User: The target is L-dopachrome isomerase from bacteria, an enzyme, and the sequence may be one domain of it. The binder is a nanobody of 114 residues. Here are the two starting sequences.
Target: MPMLNLKCTKEIPAELLPELSGLIAGGIGKPEQYVMVVAEKATIMMAGIEGDAAFAEVKSLGGLNAAVNRSISENLCELLHMKLDIPPERIYINFESLERDHWGWNGSTFS
Starting nanobody: QVQLVESGGGLVQAGGSLRLSCAASGSIDNFLYMGWYRQAPGKQRELVAAILKDGSIDYADSVKGRFTLSRDNAKNTVYLQMNSLKPEDTAVYYCNVDSRYDYWGQGTQVTVSS

Predicted starting complex, target first:
Amino acid sequence: MPMLNLKCTKEIPAELLPELSGLIAGGIGKPEQYVMVVAEKATIMMAGIEGDAAFAEVKSLGGLNAAVNRSISENLCELLHMKLDIPPERIYINFESLERDHWGWNGSTFS
Amino acid sequence: QVQLVESGGGLVQAGGSLRLSCAASGSIDNFLYMGWYRQAPGKQRELVAAILKDGSIDYADSVKGRFTLSRDNAKNTVYLQMNSLKPEDTAVYYCNVDSRYDYWGQGTQVTVSS
Repeated sequence: MPMLNLKCTKEIPAELLPELSGLIAGGIGKPEQYVMVVAEKATIMMAGIEGDAAFAEVKSLGGLNAAVNRSISENLCELLHMKLDIPPERIYINFESLERDHWGWNGSTFS
Repeated sequence: QVQLVESGGGLVQAGGSLRLSCAASGSIDNFLYMGWYRQAPGKQRELVAAILKDGSIDYADSVKGRFTLSRDNAKNTVYLQMNSLKPEDTAVYYCNVDSRYDYWGQGTQVTVSS
């Protein structure tokens, strides 16, 4: 079950959320109905400089590996650059695989 | 332990139909989703169709209206009916069950000639 948590110096327009959701679902190879995207505006300093930047967390119950993570990094950076003018070198992305008993949903866990 | 056995692949002319079957040995209770992936030469593996825990079905846009995913719980089997096949559907098709573990079949080749 994939999740994207995105903090960005630019406002994330509502029409970009479906693109982010599809990017995460397709990149990880999981049904989009289980994808959550969280987007929020934030003040970011990187390298001691405030300016256009983004920080993303990609979490999933399986489907993450080096090749998948590289592909998501490429596509997410391209999307944020094209749509919001965020420089790719100012985008950090963390990838985390979680255990099923560490992911709560609908009053239980996925275990 | 779950083992998945695919069948029904083969060579077919464009516009034709094939039906893929995936028989599961062992319990697939508590699955999160199950269905079919495909991988064409030189491309990344992609989700084709999946049945989710709530019984809803998710299809790739490229196959909507042409492919139908179904399940026979009594036979512990998942089916992919593929109609109006195109050369672009040529791939190895993999059965997948995502439950406590991520189970995969060995794959079945589908080749659609023009």
Where on the target does the binder sit, and what holds it there?

Reply: The site is mostly loops: the target's Met1, the stretch from Gly29 to Tyr34, and Arg100, Trp105, Phe110 and Ser111, with a helical edge that includes Ala67 and Val68. It mixes greasy and aromatic surface with the positive charges of Lys30 and Arg100. In the starting nanobody, CDR1 Leu32 and Tyr33 lie on this surface, as does CDR2 Leu52. CDR2 Asp58 hydrogen-bonds to the backbone of the target's Glu32, and CDR3 Asp98 forms salt bridges with Lys30 and Arg100. Both chains are numbered sequentially, not by an antibody scheme. Everything here, structures and binding effects alike, is computed; none of it is measured.

User: The first variant carries two substitutions, p.Tyr33Leu in CDR1 and p.Asp98Tyr in CDR3. What is at stake?

Reply: Tyr33 packs against the target's Met1, Pro31 and Tyr34 and hydrogen-bonds to Lys30, while Asp98 holds the two salt bridges. The variant ranks far lower than the starting design, which stays the baseline. The model finds no trustworthy placement for it, so no new contacts can be read. A likely reason is that the pair gives up an aromatic ring and a negative charge together, though the two losses can't be separated.

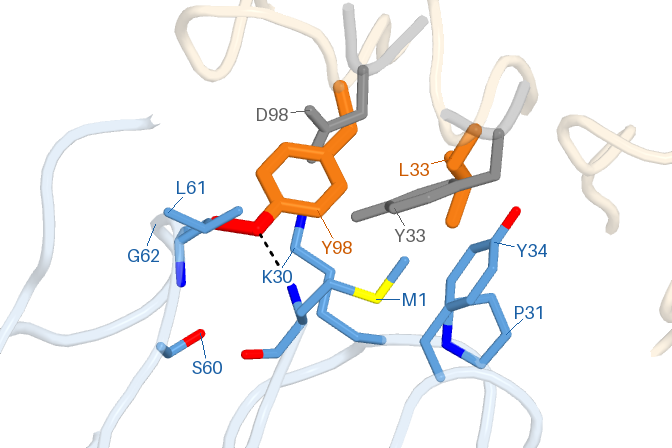
Close-up of p.Tyr33Leu and p.Asp98Tyr near the target's Met1, Lys30, Pro31 and Tyr34, with old side chains gray, new ones orange and target residues blue. The close-ups each come from a single predicted structure, whose polar contacts are dashed; the text follows the consensus of the predictions, so the two can differ.

User: What about p.Asp98Glu alone, which keeps the charge but lengthens the side chain?

Reply: Asp98 bridges the target's Lys30 and Arg100. By the score, the variant is about level with the baseline, which is retained. Glu98 keeps both salt bridges and adds packing on Met1. The preserved negative charge probably explains why so little changes.

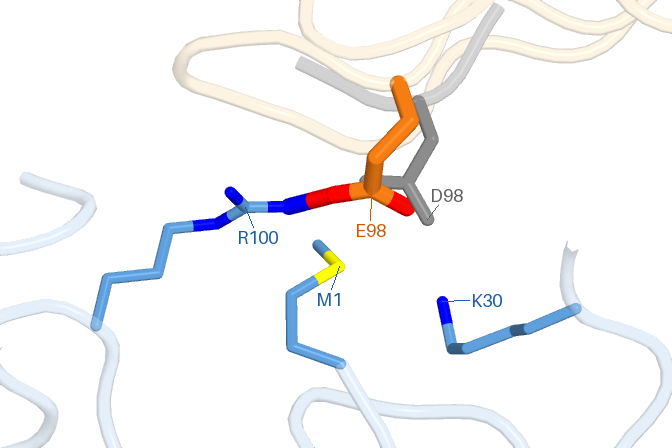
Close-up of p.Asp98Glu beside the target's Met1, Lys30 and Arg100.

User: Next is p.Tyr33Met by itself. Methionine is greasy and flexible; can it stand in for the tyrosine?

Reply: The tyrosine offers its ring to Met1, Pro31 and Tyr34 and a hydrogen bond to Lys30. With methionine there, predicted affinity falls a long way, and the baseline stands. Again no reliable pose emerges. Since this substitution is alone, the loss belongs to position 33, and it suggests that greasiness without a ring is not enough.

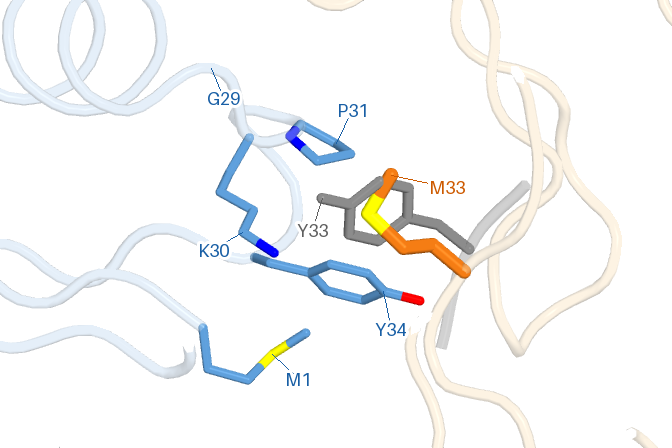
Close-up of p.Tyr33Met near the target's Met1, Gly29, Lys30, Pro31 and Tyr34.

User: Now p.Tyr33Trp arrives together with p.Asp98Glu. What does that pair do?

Reply: The residues being replaced are the same Tyr33 and Asp98, with the contacts already described. This variant is a better predicted binder and becomes the new baseline, carrying both substitutions. Trp33 packs on Met1, Lys30, Pro31 and Tyr34 but loses the hydrogen bond. Glu98 packs on Met1 and keeps the bridge to Arg100, though not the one to Lys30. Elsewhere, framework Gln44 now packs on Val68, while Leu52 lets go of Tyr34. Because p.Asp98Glu alone is nearly neutral, the larger aromatic surface of tryptophan is a plausible source of the gain, but p.Tyr33Trp is not tested alone.

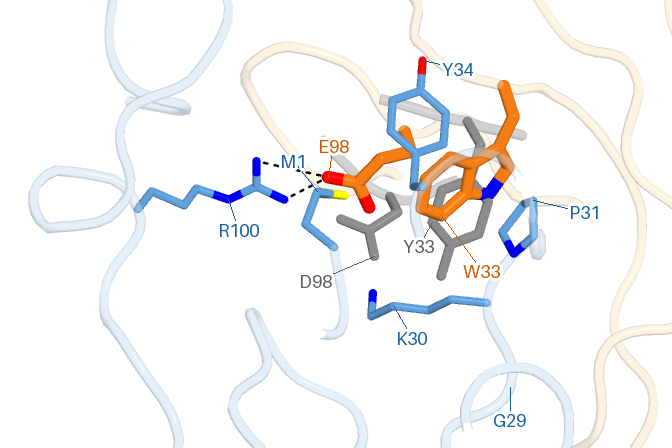
Close-up of p.Tyr33Trp and p.Asp98Glu with the target's Met1, Lys30, Pro31, Tyr34 and Arg100.

User: From that baseline, p.Glu98Asp comes with p.Tyr101Trp, both in CDR3. What do the old residues touch?

Reply: Glu98 packs on Met1 and bridges Arg100; Tyr101 only grazes Arg100. The variant is inferior by the score, so the baseline is unchanged. Asp98 keeps the salt bridge but no longer reaches Met1, Trp101 finds no lasting contact, and framework Leu47 loses its packing on Lys30. The shorter acid may account for part of the drop, but the pair leaves the blame shared.

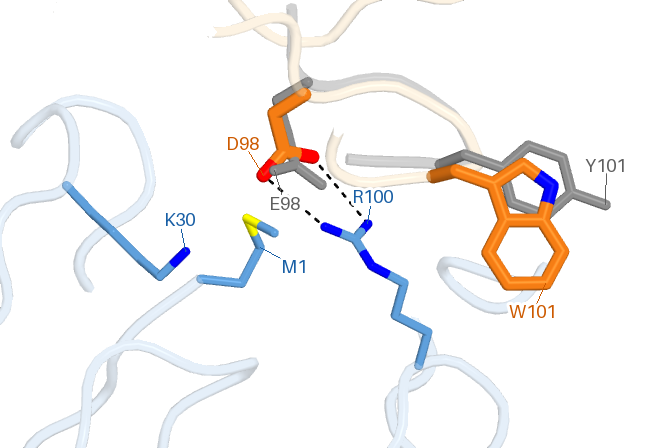
Close-up of p.Glu98Asp and p.Tyr101Trp near the target's Met1, Lys30 and Arg100.

User: One residue along, p.Asp102Asn removes a charge and changes little in size. Does that matter?

Reply: Asp102, in CDR3, has only a marginal contact with the target's Arg100. Even so, the substitution is computed to be unfavorable, and it is not kept. Asn102 touches Arg100 just as lightly, and Leu47 again loses Lys30. Losing a negative charge close to a positive arginine is a reasonable explanation.

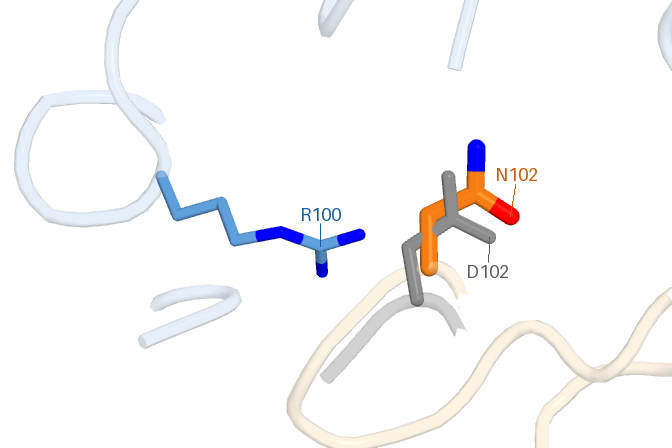
Close-up of p.Asp102Asn beside the target's Arg100.

User: And p.Tyr101Gly, which strips away a whole side chain?

Reply: Tyr101 sits at the rim, grazing Arg100. The variant ranks higher than the baseline and replaces it. Yet Gly101 also just grazes Arg100, and contacts disappear elsewhere: Leu32 with Met1, Leu47 with Lys30, and the Ser99 backbone hydrogen bond to Arg100. The listed contacts therefore don't explain the gain. They show only that the tyrosine's bulk isn't needed here.

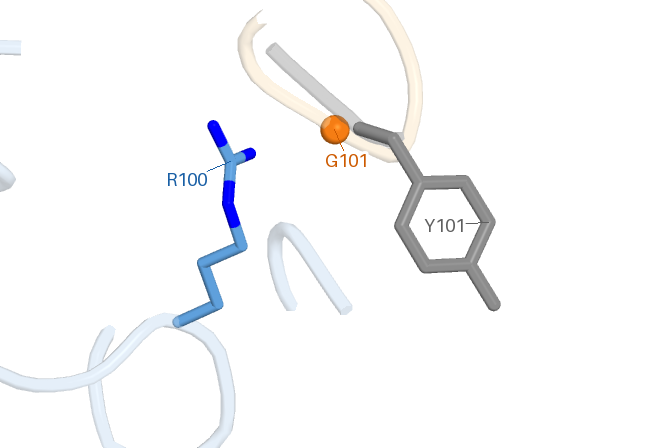
Close-up of p.Tyr101Gly beside the target's Arg100.

User: Then p.Leu52Arg in CDR2 is paired with p.Asp102Phe in CDR3. How do they fit?

Reply: Leu52 packs on the target's Pro31 and Gln33, and Asp102 lies lightly against Arg100. The pair is a far poorer predicted binder, and the baseline holds. No dependable placement results. Arginine puts a charge where a greasy side chain sat, and phenylalanine removes the acid near Arg100; either could hurt, and the variant can't say which does.

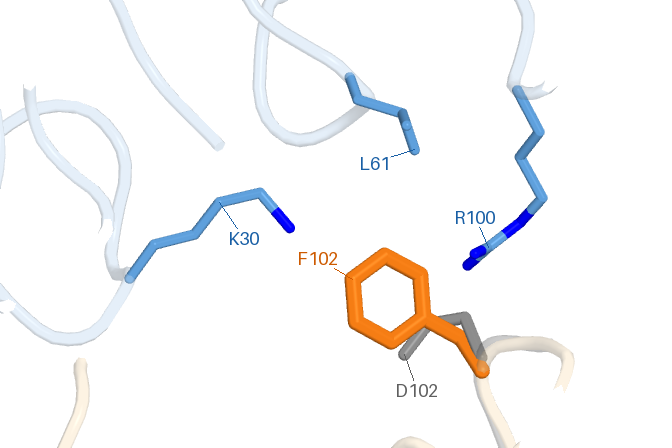
Close-up of p.Asp102Phe, laid onto the earlier design's pose, near the target's Lys30, Leu61 and Arg100.

User: What follows from p.Ser99Tyr, a much larger side chain in CDR3?

Reply: Ser99 makes slight contact with the target's Arg100 and Phe110. Predicted affinity falls with tyrosine, so serine stays in the baseline. Tyr99 has no lasting contact with the target. Its extra size probably doesn't fit well at this spot.

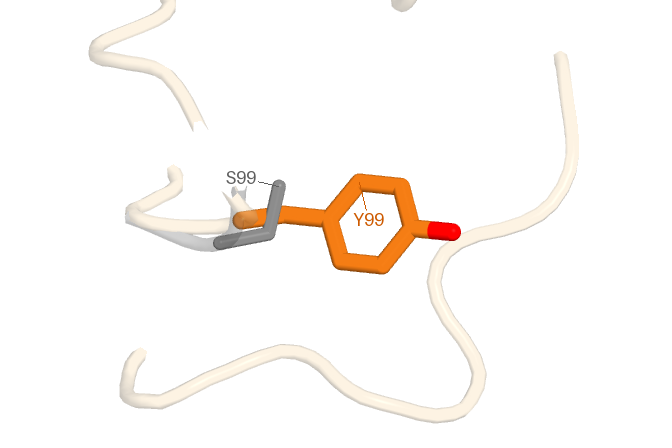
Close-up of p.Ser99Tyr, with no target residue close enough to be drawn.

User: The next variant joins p.Leu32Ile in CDR1 to p.Ser56Tyr in CDR2. Is isoleucine a fair swap for leucine?

Reply: Leu32 packs on the target's Tyr34, Trp105 and Phe110, while Ser56 only brushes Gln33. The variant ranks lower, and neither substitution is carried forward. Ile32 packs on Met1, Tyr34 and Phe110 but gives up Trp105; Tyr56 does no more than serine did, though Leu52 regains Tyr34. The lost aromatic contact at Trp105 may matter, but the substitutions aren't separated.

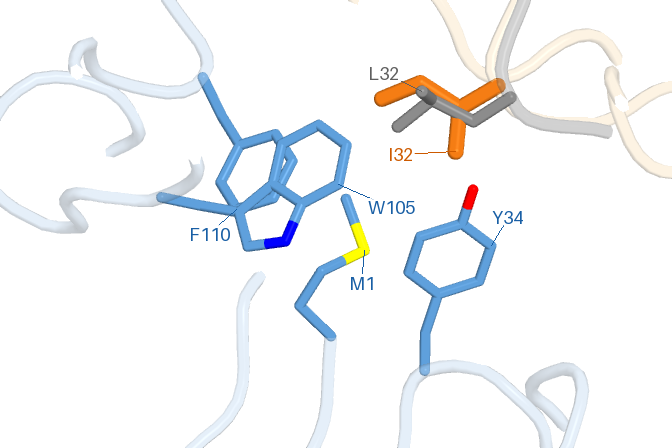
Close-up of p.Leu32Ile near the target's Met1, Tyr34, Trp105 and Phe110.

User: Now p.Trp33Tyr returns the original residue, alongside p.Ser99Ala. What changes?

Reply: Trp33 packs on Met1, Lys30, Pro31 and Tyr34, and Ser99 has its slight contacts with Arg100 and Phe110. Together the substitutions make a poorer predicted binder, and the baseline remains. Tyr33 recovers the hydrogen bond to Lys30 but not the packing on it, Ala99 has no steady contact, and Leu32 gains a backbone hydrogen bond to Tyr34. This fits a preference for tryptophan's larger ring, although p.Ser99Ala may share the cost.

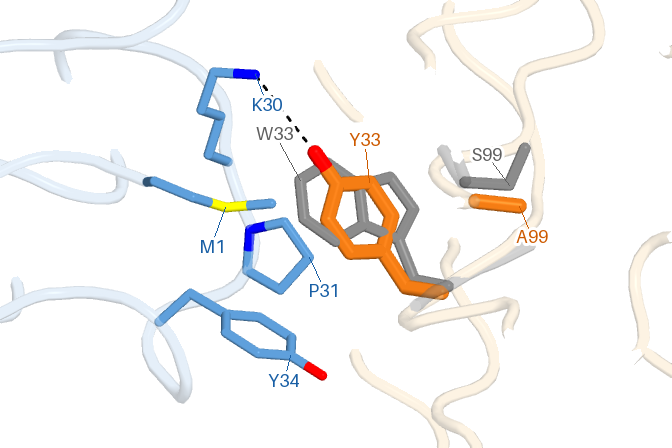
Close-up of p.Trp33Tyr and p.Ser99Ala near the target's Met1, Lys30, Pro31 and Tyr34.

User: Consider p.Phe31Ile in CDR1 with p.Asp58Glu in CDR2. What are the old residues doing?

Reply: Phe31 has no steady contact with the target; Asp58 hydrogen-bonds to the backbone of Glu32. The pair is superior by the score, and both substitutions enter the new baseline. Glu58 hydrogen-bonds to the backbone of both Glu32 and Gln33 and packs on Pro31 and Glu32, while Ile31 still touches nothing steadily. The longer acid's extra reach is the likelier reason, but p.Phe31Ile could contribute in ways the contacts don't show.

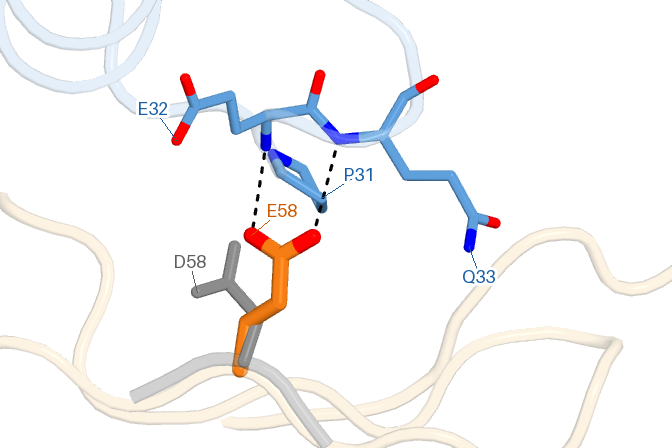
Close-up of p.Asp58Glu with the target's Pro31, Glu32 and Gln33.

User: Next, p.Leu52Tyr in CDR2 goes with p.Arg100Lys in CDR3. Could tyrosine find more to hold?

Reply: Leu52 packs on Pro31 and Gln33, and the binder's Arg100 lightly touches the target's Arg100, Phe110 and Ser111. The variant is computed to be strongly unfavorable, leaving the baseline as it was. Tyr52 does find more: packing on Pro31, Gln33 and Tyr34, and hydrogen bonds to the backbone of Glu32 and Gln33. Lys100 packs on Ser111. But Glu58 loses Pro31 and its bond to Gln33's backbone and is left with its charge near that of Glu32, and Asp54 loses a hydrogen bond to Gln33. The bulkier Tyr52 may disturb these neighbors, though the pair isn't separated.

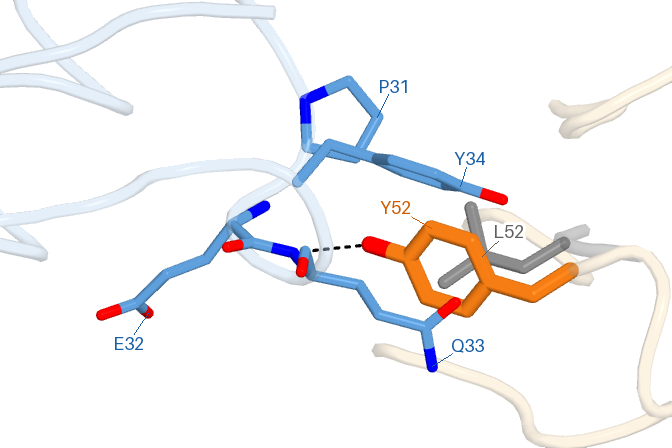
Close-up of p.Leu52Tyr with the target's Pro31, Glu32, Gln33 and Tyr34.

User: What does p.Ala50Val, a small enlargement in CDR2, bring?

Reply: Ala50 scarcely meets the target's Pro31. With valine, predicted affinity rises, and the variant becomes the baseline. Val50 packs properly on Pro31, and Leu52 regains Tyr34. A little more greasy surface against a proline is a sensible reason, and here a single substitution carries the gain.

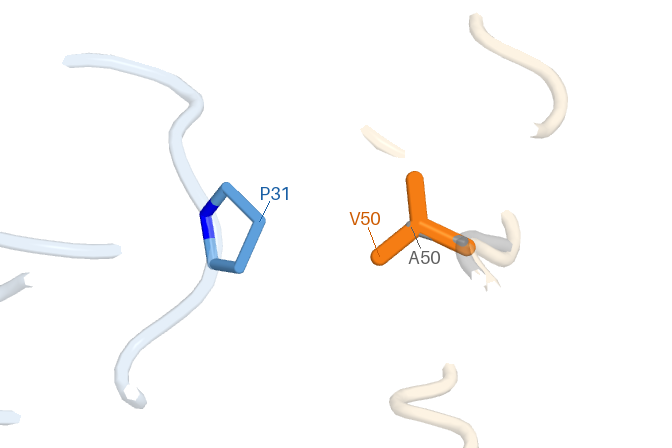
Close-up of p.Ala50Val against the target's Pro31.

User: Then p.Ser99Leu and p.Arg100Leu make this part of CDR3 greasier. Does the site reward that?

Reply: Ser99 lightly touches the target's Arg100 and Phe110; the binder's Arg100 lightly touches those two and Ser111. The variant ranks about even with the baseline, which is kept. Leu100 packs on Phe110, but Leu99 has no steady contact. The new greasy contact may simply be offset by the contacts given up.

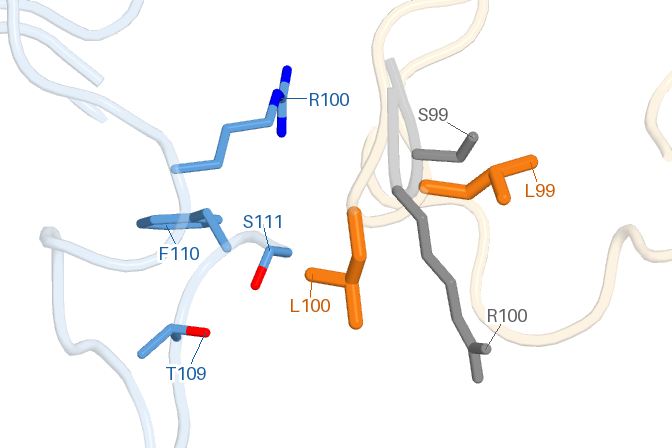
Close-up of p.Ser99Leu and p.Arg100Leu near the target's Arg100, Thr109, Phe110 and Ser111.

User: And p.Leu32Ile again, this time with p.Arg100Gln?

Reply: Leu32 packs on Tyr34, Trp105 and Phe110, and the binder's Arg100 has the same light contacts as before. The variant is inferior by the score, and the baseline stays. Ile32 once more picks up Met1 and loses Trp105. Gln100 touches what arginine touched, Ser99 gains a backbone hydrogen bond to the target's Arg100, and Leu52 loses Tyr34. The loss of Trp105 is again a possible reason, with p.Arg100Gln as a confounder.

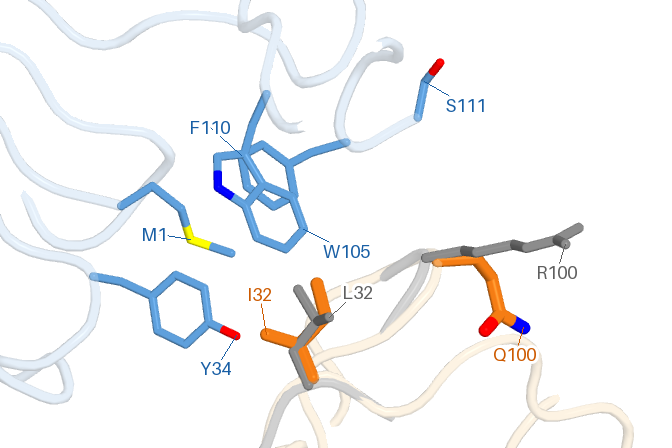
Close-up of p.Leu32Ile and p.Arg100Gln near the target's Met1, Tyr34, Trp105, Phe110 and Ser111.

User: Which design finishes on top, and what does it carry?

Reply: The variant that added p.Ala50Val is the overall best. Relative to the start it holds p.Phe31Ile, p.Tyr33Trp, p.Ala50Val, p.Asp58Glu, p.Asp98Glu and p.Tyr101Gly, and it ranks far higher than the starting design. Its interface is modelled with confidence, but whether it really binds is unknown.
Final nanobody: QVQLVESGGGLVQAGGSLRLSCAASGSIDNILWMGWYRQAPGKQRELVAVILKDGSIEYADSVKGRFTLSRDNAKNTVYLQMNSLKPEDTAVYYCNVESRGDYWGQGTQVTVSS

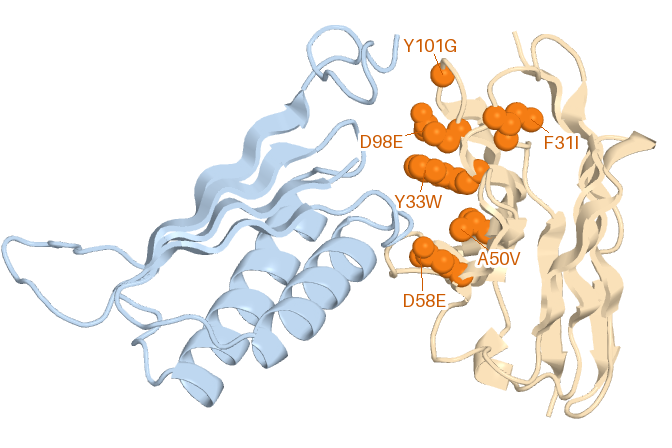
The whole final complex, with the target pale blue, the binder pale orange and the side chains that differ from the start shown as orange spheres.

User: So what does this target want from a binder?

Reply: The predictions favor a large aromatic at position 33, lying over the target's Met1, Pro31 and Tyr34; tryptophan looks best, and methionine alone is a severe loss. Position 98 wants an acid facing the target's Arg100, with glutamate also reaching Met1. Position 58 also suits an acid, probably the longer glutamate, bonding to the backbone of Glu32 and Gln33.

Around Pro31, modest greasy side chains do well: valine at 50 is a clear gain, and leucine at 52 is worth keeping, since both variants that replace it fall far, though each carries a second substitution. Leucine at 32 also looks preferable to isoleucine, with the same caution. In CDR3, the predictions favor keeping Asp102 near the target's Arg100 and glycine at 101, and avoiding tyrosine at 99. Adding contacts is no guarantee: Tyr52 makes more of them in a variant that ranks far lower, while Gly101 ranks higher with fewer.